Side-chain preferences of a nanobody against a ubiquitin-like domain-containing protein

The surface this nanobody covers on its target, a ubiquitin-like domain-containing protein, is made up of a β-strand, one face of a helix and the loops beside them. Each complex described here is a computer model and each outcome is a prediction drawn from it, with nothing measured.

Target sequence: MADTEQRQGTRVTFLDQTGAKSVDAVIADSVSVKRILPNIITKMNLPVMGPDGQPMSYSLDHKEGGKRLREDETLPTAGVNDGDHLIVYPEIVAGAAL

Starting nanobody (VHH): QVQLVESGGGLVQPGGSLRLSCAASGFTFSDSDMTWVRQAPGKGPEWIAVIGDGFILHRTDSTKGRFTISRDNAKNTLYLQMTSLKPEDTALYYCAKIPPGGTPDDLEYRGPGTQVTVSS

Backbone model:
């Protein structure tokens, strides 16, 4: 199926872990996950520091594909399609439910 | 000196459309993250959309699918295309420059705004 509606970008929805924050985005096909993730964390106003003062680590999970994206992938190379959802998950080890 | 000047606001009927423009000068427009923000009477400011290098973000609440941010770097101009306007969209709309590494809540510069009034 040859769907070329958006050759310069992939339309996705970013969700935080709870689903309470969401943003629709158009991400250029050339931009890697490494470049996307810090911008999304900042622009969604997600915590950048953990409860113990350590930097937060986040992953980007492809909801429809059921997998974590690698830093060196772009959305097209990761198989992310227009309309898909990407979940921004904090990498919290323990005790962080507040 | 940084200058942002909005235009295109006005009175419009429910269901109507408007295109807002923001003329920018005094900084490297193409390198800057830009946003549209609105403030309705008695409410706090609400960012609508952000455009940066390689990405566009829209909030997914009540404006989702109806408002589209775009930019023309050759003209140093930011746009907001609004469609299917509702009375609750009545607000002062302004464009703003987000500082490097900032959020749409941390505005470096903003314009004076353009009033949009949607009569019911």
């Amino acid at each position: 199926m040859a769907d070329t509606e958006q050759r310069q970008g992939t339309r996705v929805t970013f969700l935080d872990q709870t689903g309470a924050k969401s943003v629709d985005a158009v991400i250029a096909d050339s931009v890697s996950v490494k470049r996307i993730l810090p911008n999304i964390i900042t622009k969604m106003n997600l915590p950048v520091m953990g409860p113990d003062g350590q930097p937060m680590s986040y992953s980007l999970d492809h909801k429809e594909g059921g997998k974590r994206l690698r830093e060196d992938e772009t959305l097209p190379t990761a198989g992310v399609n227009d309309g898909d959802h990407l979940i921004v998950y904090p990498e919290i080890v323990a005790g962080a439910a507040l | 000196q940084v200058q942002l000047v909005e235009s295109g606001g006005g009175l419009v009927q429910p269901g109507g459309s408007l295109r807002l423009s923001c003329a920018a000068s005094g900084f490297t427009f193409s390198d800057s993250d830009m946003t549209w923000v609105r403030q309705a009477p008695g409410k706090g400011p609400e960012w609508i959309a952000v455009i940066g290098d390689g990405f566009i973000l829209h909030r997914t609440d009540s404006t989702k699918g109806r408002f589209t941010i775009s930019r023309d770097n050759a003209k140093n101009t930011l746009y907001l295309q609004m469609t299917s306007l509702k009375p609750e969209d009545t607000a002062l709309y302004y464009c703003a420059k987000i500082p490097p590494g900032g959020t749409p809540d941390d505005l470096e510069y903003r314009g004076p705004g353009t009033q949009v009034t949607v009569s019911s």

Numbering is sequential along each chain and follows no antibody scheme. In the starting design, CDR2 residues G54, I56 and H58 form backbone hydrogen bonds with target A28, V26 and D24, respectively. Between them, binder F55 rests on target N39, and binder L57 on target A25, I40 and K43. Framework residues T60 and K64 meet the target strand, CDR3 reaches the end of the helix, and D33 in CDR1 forms a salt bridge with target K43. Each variant is built on the incumbent, the best design so far, and compared with it.

F55D is predicted to be strongly deleterious. The phenyl ring that lay against target N39 gives way to a short, charged side chain, and the nanobody can no longer be placed reliably on the target. A carboxylate is costly to remove from water and probably cannot replace the ring's broad contact with the helix.

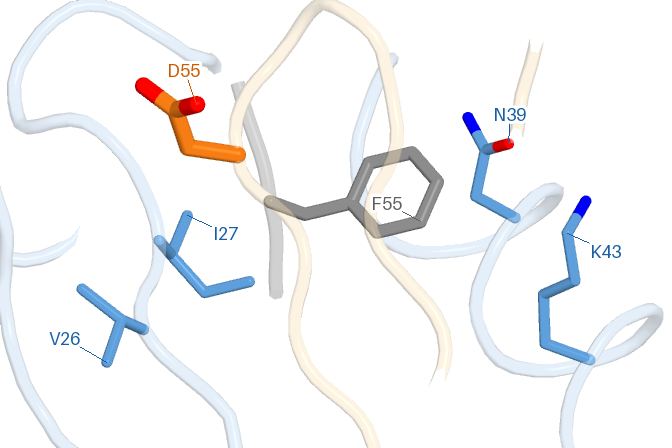
F55D overlaid on the incumbent's pose near target V26, I27, N39 and K43, with the old side chain in gray, the new one in orange and target residues in blue. Throughout, dashed lines are the polar contacts of just the one model drawn; the description keeps to bonds found in a majority of the models.

I56W scores below the incumbent. The backbone hydrogen bond to target V26 persists, and the indole adds side-chain contact with the same valine. Neighboring side chains in a strand point in opposite directions, so binder position 56 likely faces away from the helix, where a large ring may have little to gain.

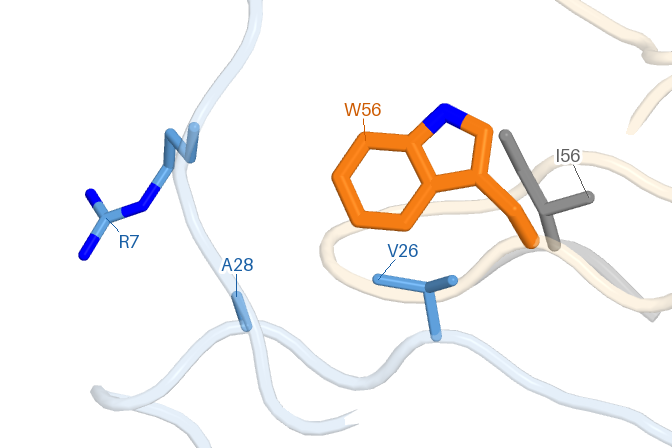
I56W beside target R7, V26 and A28.

For L57N, the predicted effect is strongly negative. The binder's leucine spans strand and helix by touching target A25, I40 and K43, whereas the asparagine variant yields no dependable model of the complex. The two side chains are similar in size, which suggests that the trouble is a polar amide in a nonpolar seam.

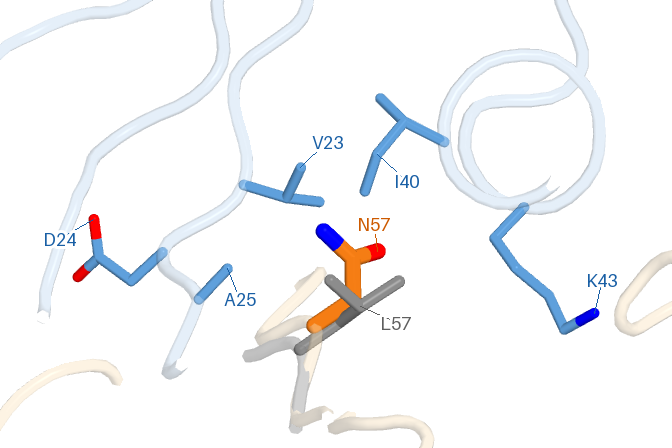
L57N superimposed on the incumbent's pose, with target V23, D24, A25, I40 and K43.

F55N underperforms in silico by a wide margin. With the ring gone from beside target N39, the binding arrangement is again uncertain. Asparagine is uncharged, so charge alone is unlikely to explain the aspartate result; the shared loss of a large nonpolar surface is a better candidate.

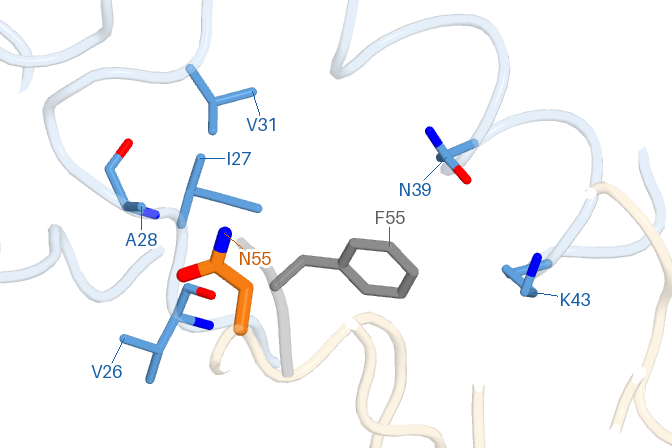
F55N placed on the incumbent's pose among target V26, I27, A28, V31, N39 and K43.

I56S is predicted to be beneficial, and this variant becomes the incumbent. Serine makes the same backbone hydrogen bond to target V26 as isoleucine, so the contacts do not explain the gain. A small polar side chain may simply be comfortable at a position that binds through its main chain.

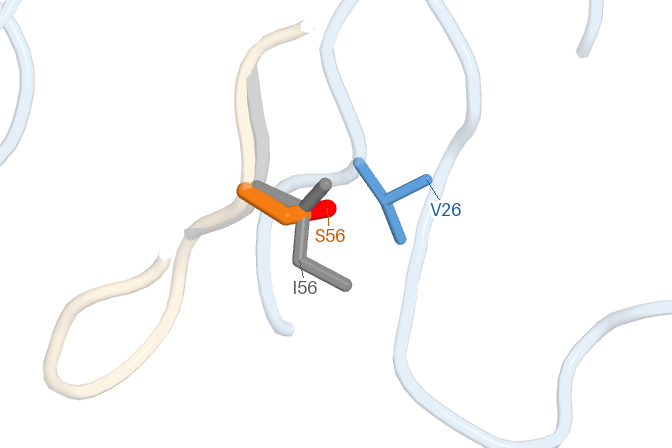
I56S next to target V26.

S56Y scores far below the new incumbent. Tyrosine keeps the backbone bond and adds contact with target Q6 and V26. Elsewhere, binder L57 reaches target V23, and binder K64 makes a salt bridge to target D24 that the incumbent lacks. These added contacts do not account for the drop, but tyrosine and tryptophan together suggest that bulky aromatics suit position 56 poorly.

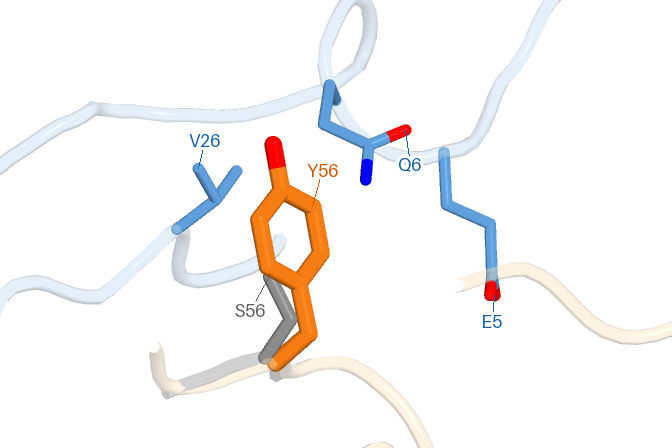
S56Y with target E5, Q6 and V26.

G54L is predicted to be very harmful. Glycine offers only its backbone bond to target A28; leucine retains that bond and leans on A28 and V31 in the target loop. This modest contact may not repay the cost of fitting a branched side chain where a flexible glycine was.

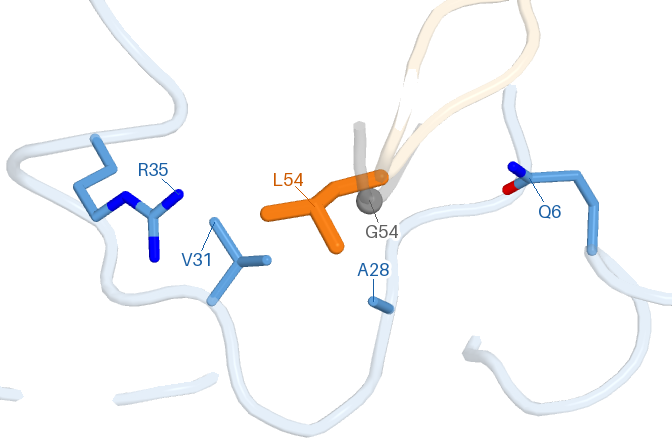
G54L near target Q6, A28, V31 and R35.

F55S has a large negative predicted effect. The ring that covered target N39 is removed, and no convincing docked arrangement emerges. Like aspartate and asparagine, serine is small and polar, which strengthens the inference that binder position 55 needs hydrophobic bulk.

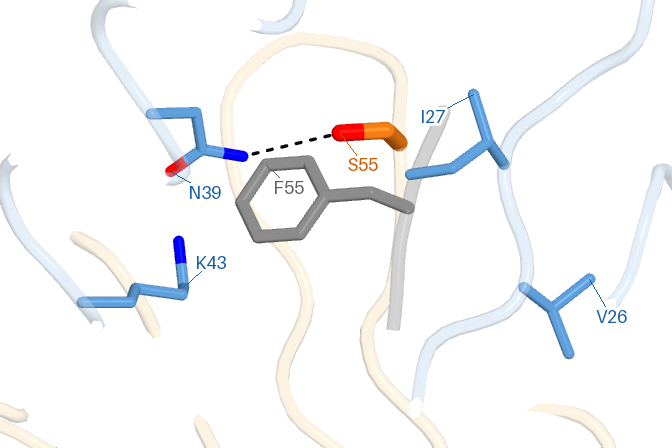
F55S with target V26, I27, N39 and K43.

G54M underperforms the incumbent in silico. Methionine preserves the backbone bond and adds contact with target A28 and V31, while binder T103 picks up target N45. The penalty is smaller than for leucine, perhaps because an unbranched chain adapts more easily, but touching the loop again brings no net benefit.

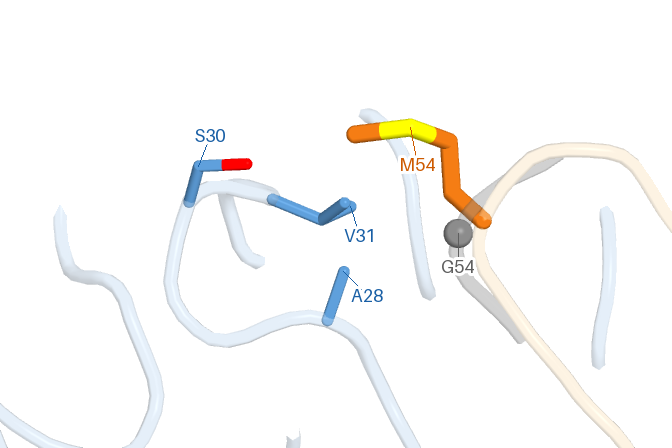
G54M beside target A28, S30 and V31.

F55L is predicted to be markedly deleterious. Leucine still meets target N39 and also touches I27; binder L57 gains contact with target V23, while binder T60 stops resting against target S22. The complex keeps a defined geometry, unlike with the polar replacements, yet hydrophobicity alone appears insufficient. The size or flat face of the phenyl ring probably matters too.

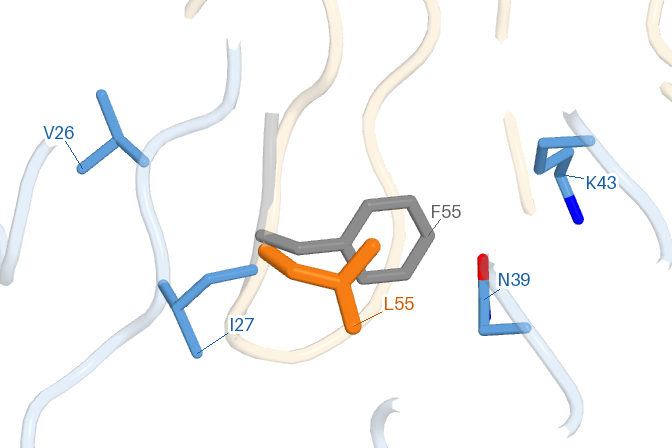
F55L among target V26, I27, N39 and K43.

G54F outperforms the incumbent in silico and is carried forward alongside S56. The backbone bond to target A28 remains, and the ring extends from target V31 to R35, I36 and N39 on the helix. Binder D53 gains a salt bridge with target R35, and binder D33 and F55 gain packing against target K43. The likely advantage over leucine and methionine is that the ring settles between loop and helix, whereas those side chains engage only the loop.

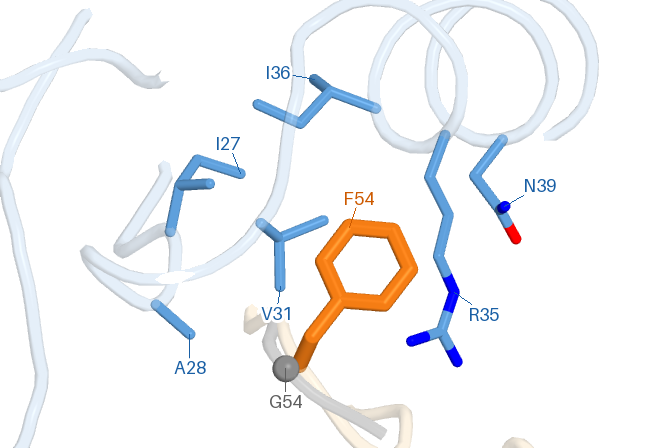
G54F with target I27, A28, V31, R35, I36 and N39.

S56M is predicted to be neutral, so serine stays. Methionine adds side-chain contact with target V26 to the existing backbone bond. Binder L57 gains target V23 and binder K64 pairs with target D24, while binder V50 and T60 lose their packing against target K43 and V23, respectively. A flexible chain seems to be tolerated here more readily than an aromatic ring.

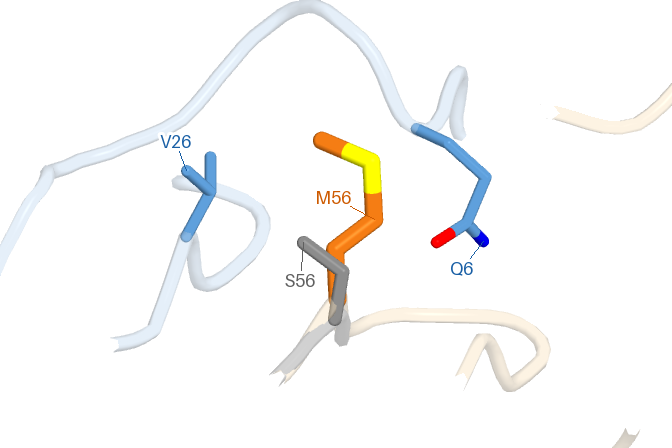
S56M next to target Q6 and V26.

The combination of S56I, H58Y and T103P is predicted to be helpful, and all three edits pass into the incumbent. In CDR2, I56 and Y58 keep their predecessors' backbone bonds to target V26 and D24. In CDR3, threonine touched target T42 and N45, while proline touches only N45. Binder D105 gains a hydrogen bond to that asparagine, and binder V50 loses contact with target K43. Proline may stiffen the loop in a useful shape, but no single edit can take the credit. Isoleucine ranked below serine in an earlier background, so its return is not evidence that it helps.

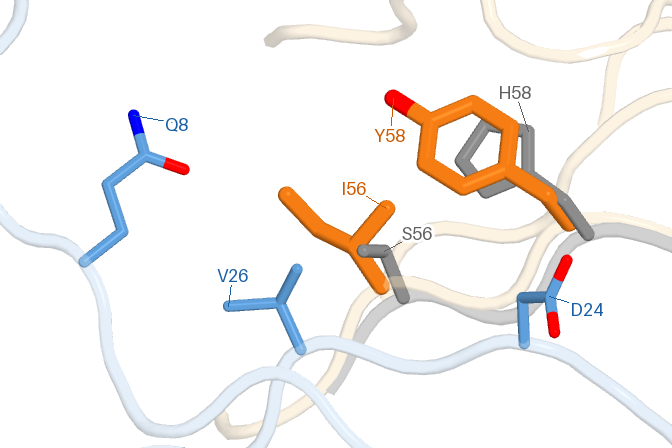
S56I and H58Y beside target Q8, D24 and V26.

F54H scores far below this incumbent. Phenylalanine lies against target V31, R35, I36 and N39, and with histidine in its place the model gives no trustworthy placement. A flat ring is apparently not enough, as imidazole is smaller and probably too polar for this patch.

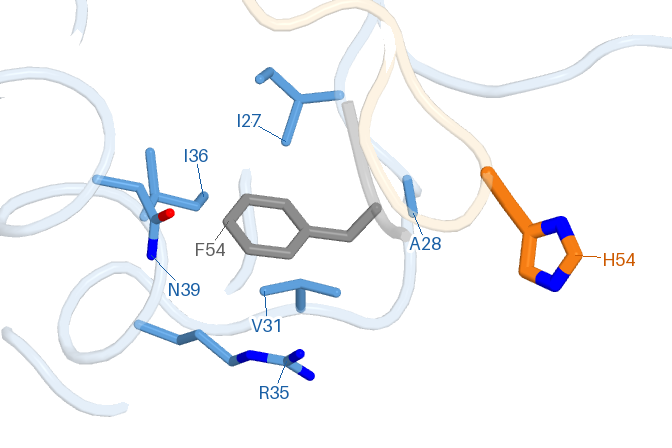
F54H overlaid on the incumbent's pose, with target I27, A28, V31, R35, I36 and N39.

F54W is predicted to be harmless but no improvement, and phenylalanine is retained. Tryptophan keeps the backbone bond, covers the same target residues and adds I27, while the salt bridge from binder D53 to target R35 disappears. The gain and loss may offset each other, and the site seems to accept either large hydrophobic ring.

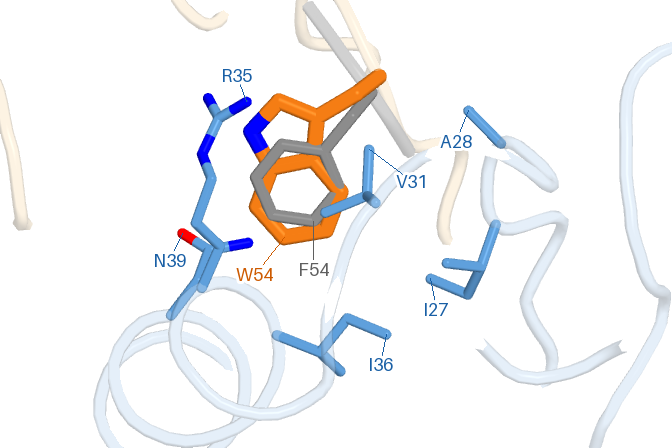
F54W among target I27, A28, V31, R35, I36 and N39.

For F54L, the predicted effect is sharply negative. Leucine holds the backbone bond to target A28 and the contact with V31 but gives up R35, I36 and N39. The salt bridge from binder D53 also goes, as does the packing of binder T60 against target S22 and of binder P103 against target N45. This agrees with G54L and suggests that a side chain here pays off only when it packs against the helix.

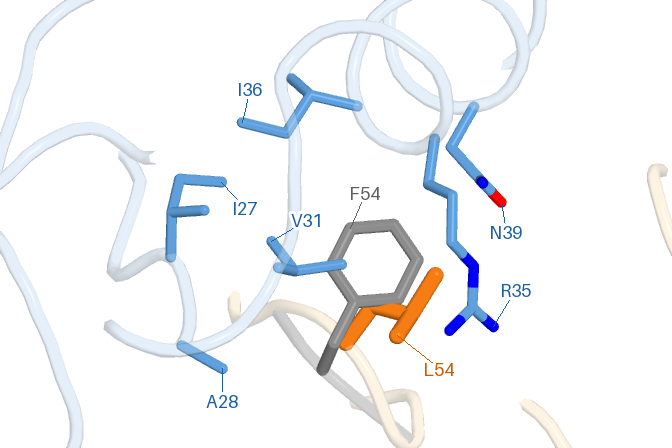
F54L near target I27, A28, V31, R35, I36 and N39.

The best design overall carries G54F, H58Y and T103P, with position 56 back at its starting isoleucine. It scores far above the starting nanobody in silico, and its interface is modeled with confidence.

Final nanobody: QVQLVESGGGLVQPGGSLRLSCAASGFTFSDSDMTWVRQAPGKGPEWIAVIGDFFILYRTDSTKGRFTISRDNAKNTLYLQMTSLKPEDTALYYCAKIPPGGPPDDLEYRGPGTQVTVSS

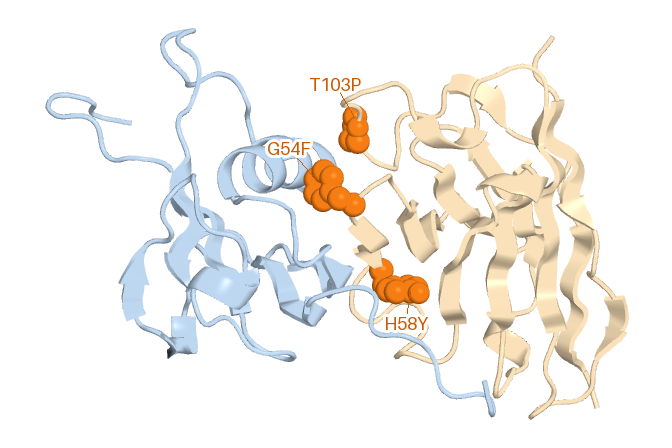
The whole final complex, with the target in pale blue, the binder in pale orange and the side chains that differ from the start as orange spheres.

The predictions favor a binder whose CDR2 backbone pairs with target D24, V26 and A28 while presenting hydrophobic side chains to the helix. Binder position 54 does best with phenylalanine or tryptophan, reaching target V31, R35, I36 and N39. Position 55 favors phenylalanine, which lies against target N39 at the start and K43 in the final design. Position 57 favors leucine between strand and helix, although asparagine is the only alternative tried.

Around that core, the favored model surrounds target K43 with a salt bridge from binder D33, a backbone hydrogen bond from G102 and packing from P104. Binder D53, T60 and D105 add polar contacts to target R35, S22 and N45, respectively. None of these supporting binder residues is tested by an edit, and Y58 and P103 are supported only as part of a combination. Binder position 56 works through its backbone and accommodates serine, methionine or isoleucine. The predictions argue against bulky aromatics at 56, against leucine, methionine or histidine at 54, against trading the ring at 55 for leucine or a small polar residue, and against a polar amide at 57.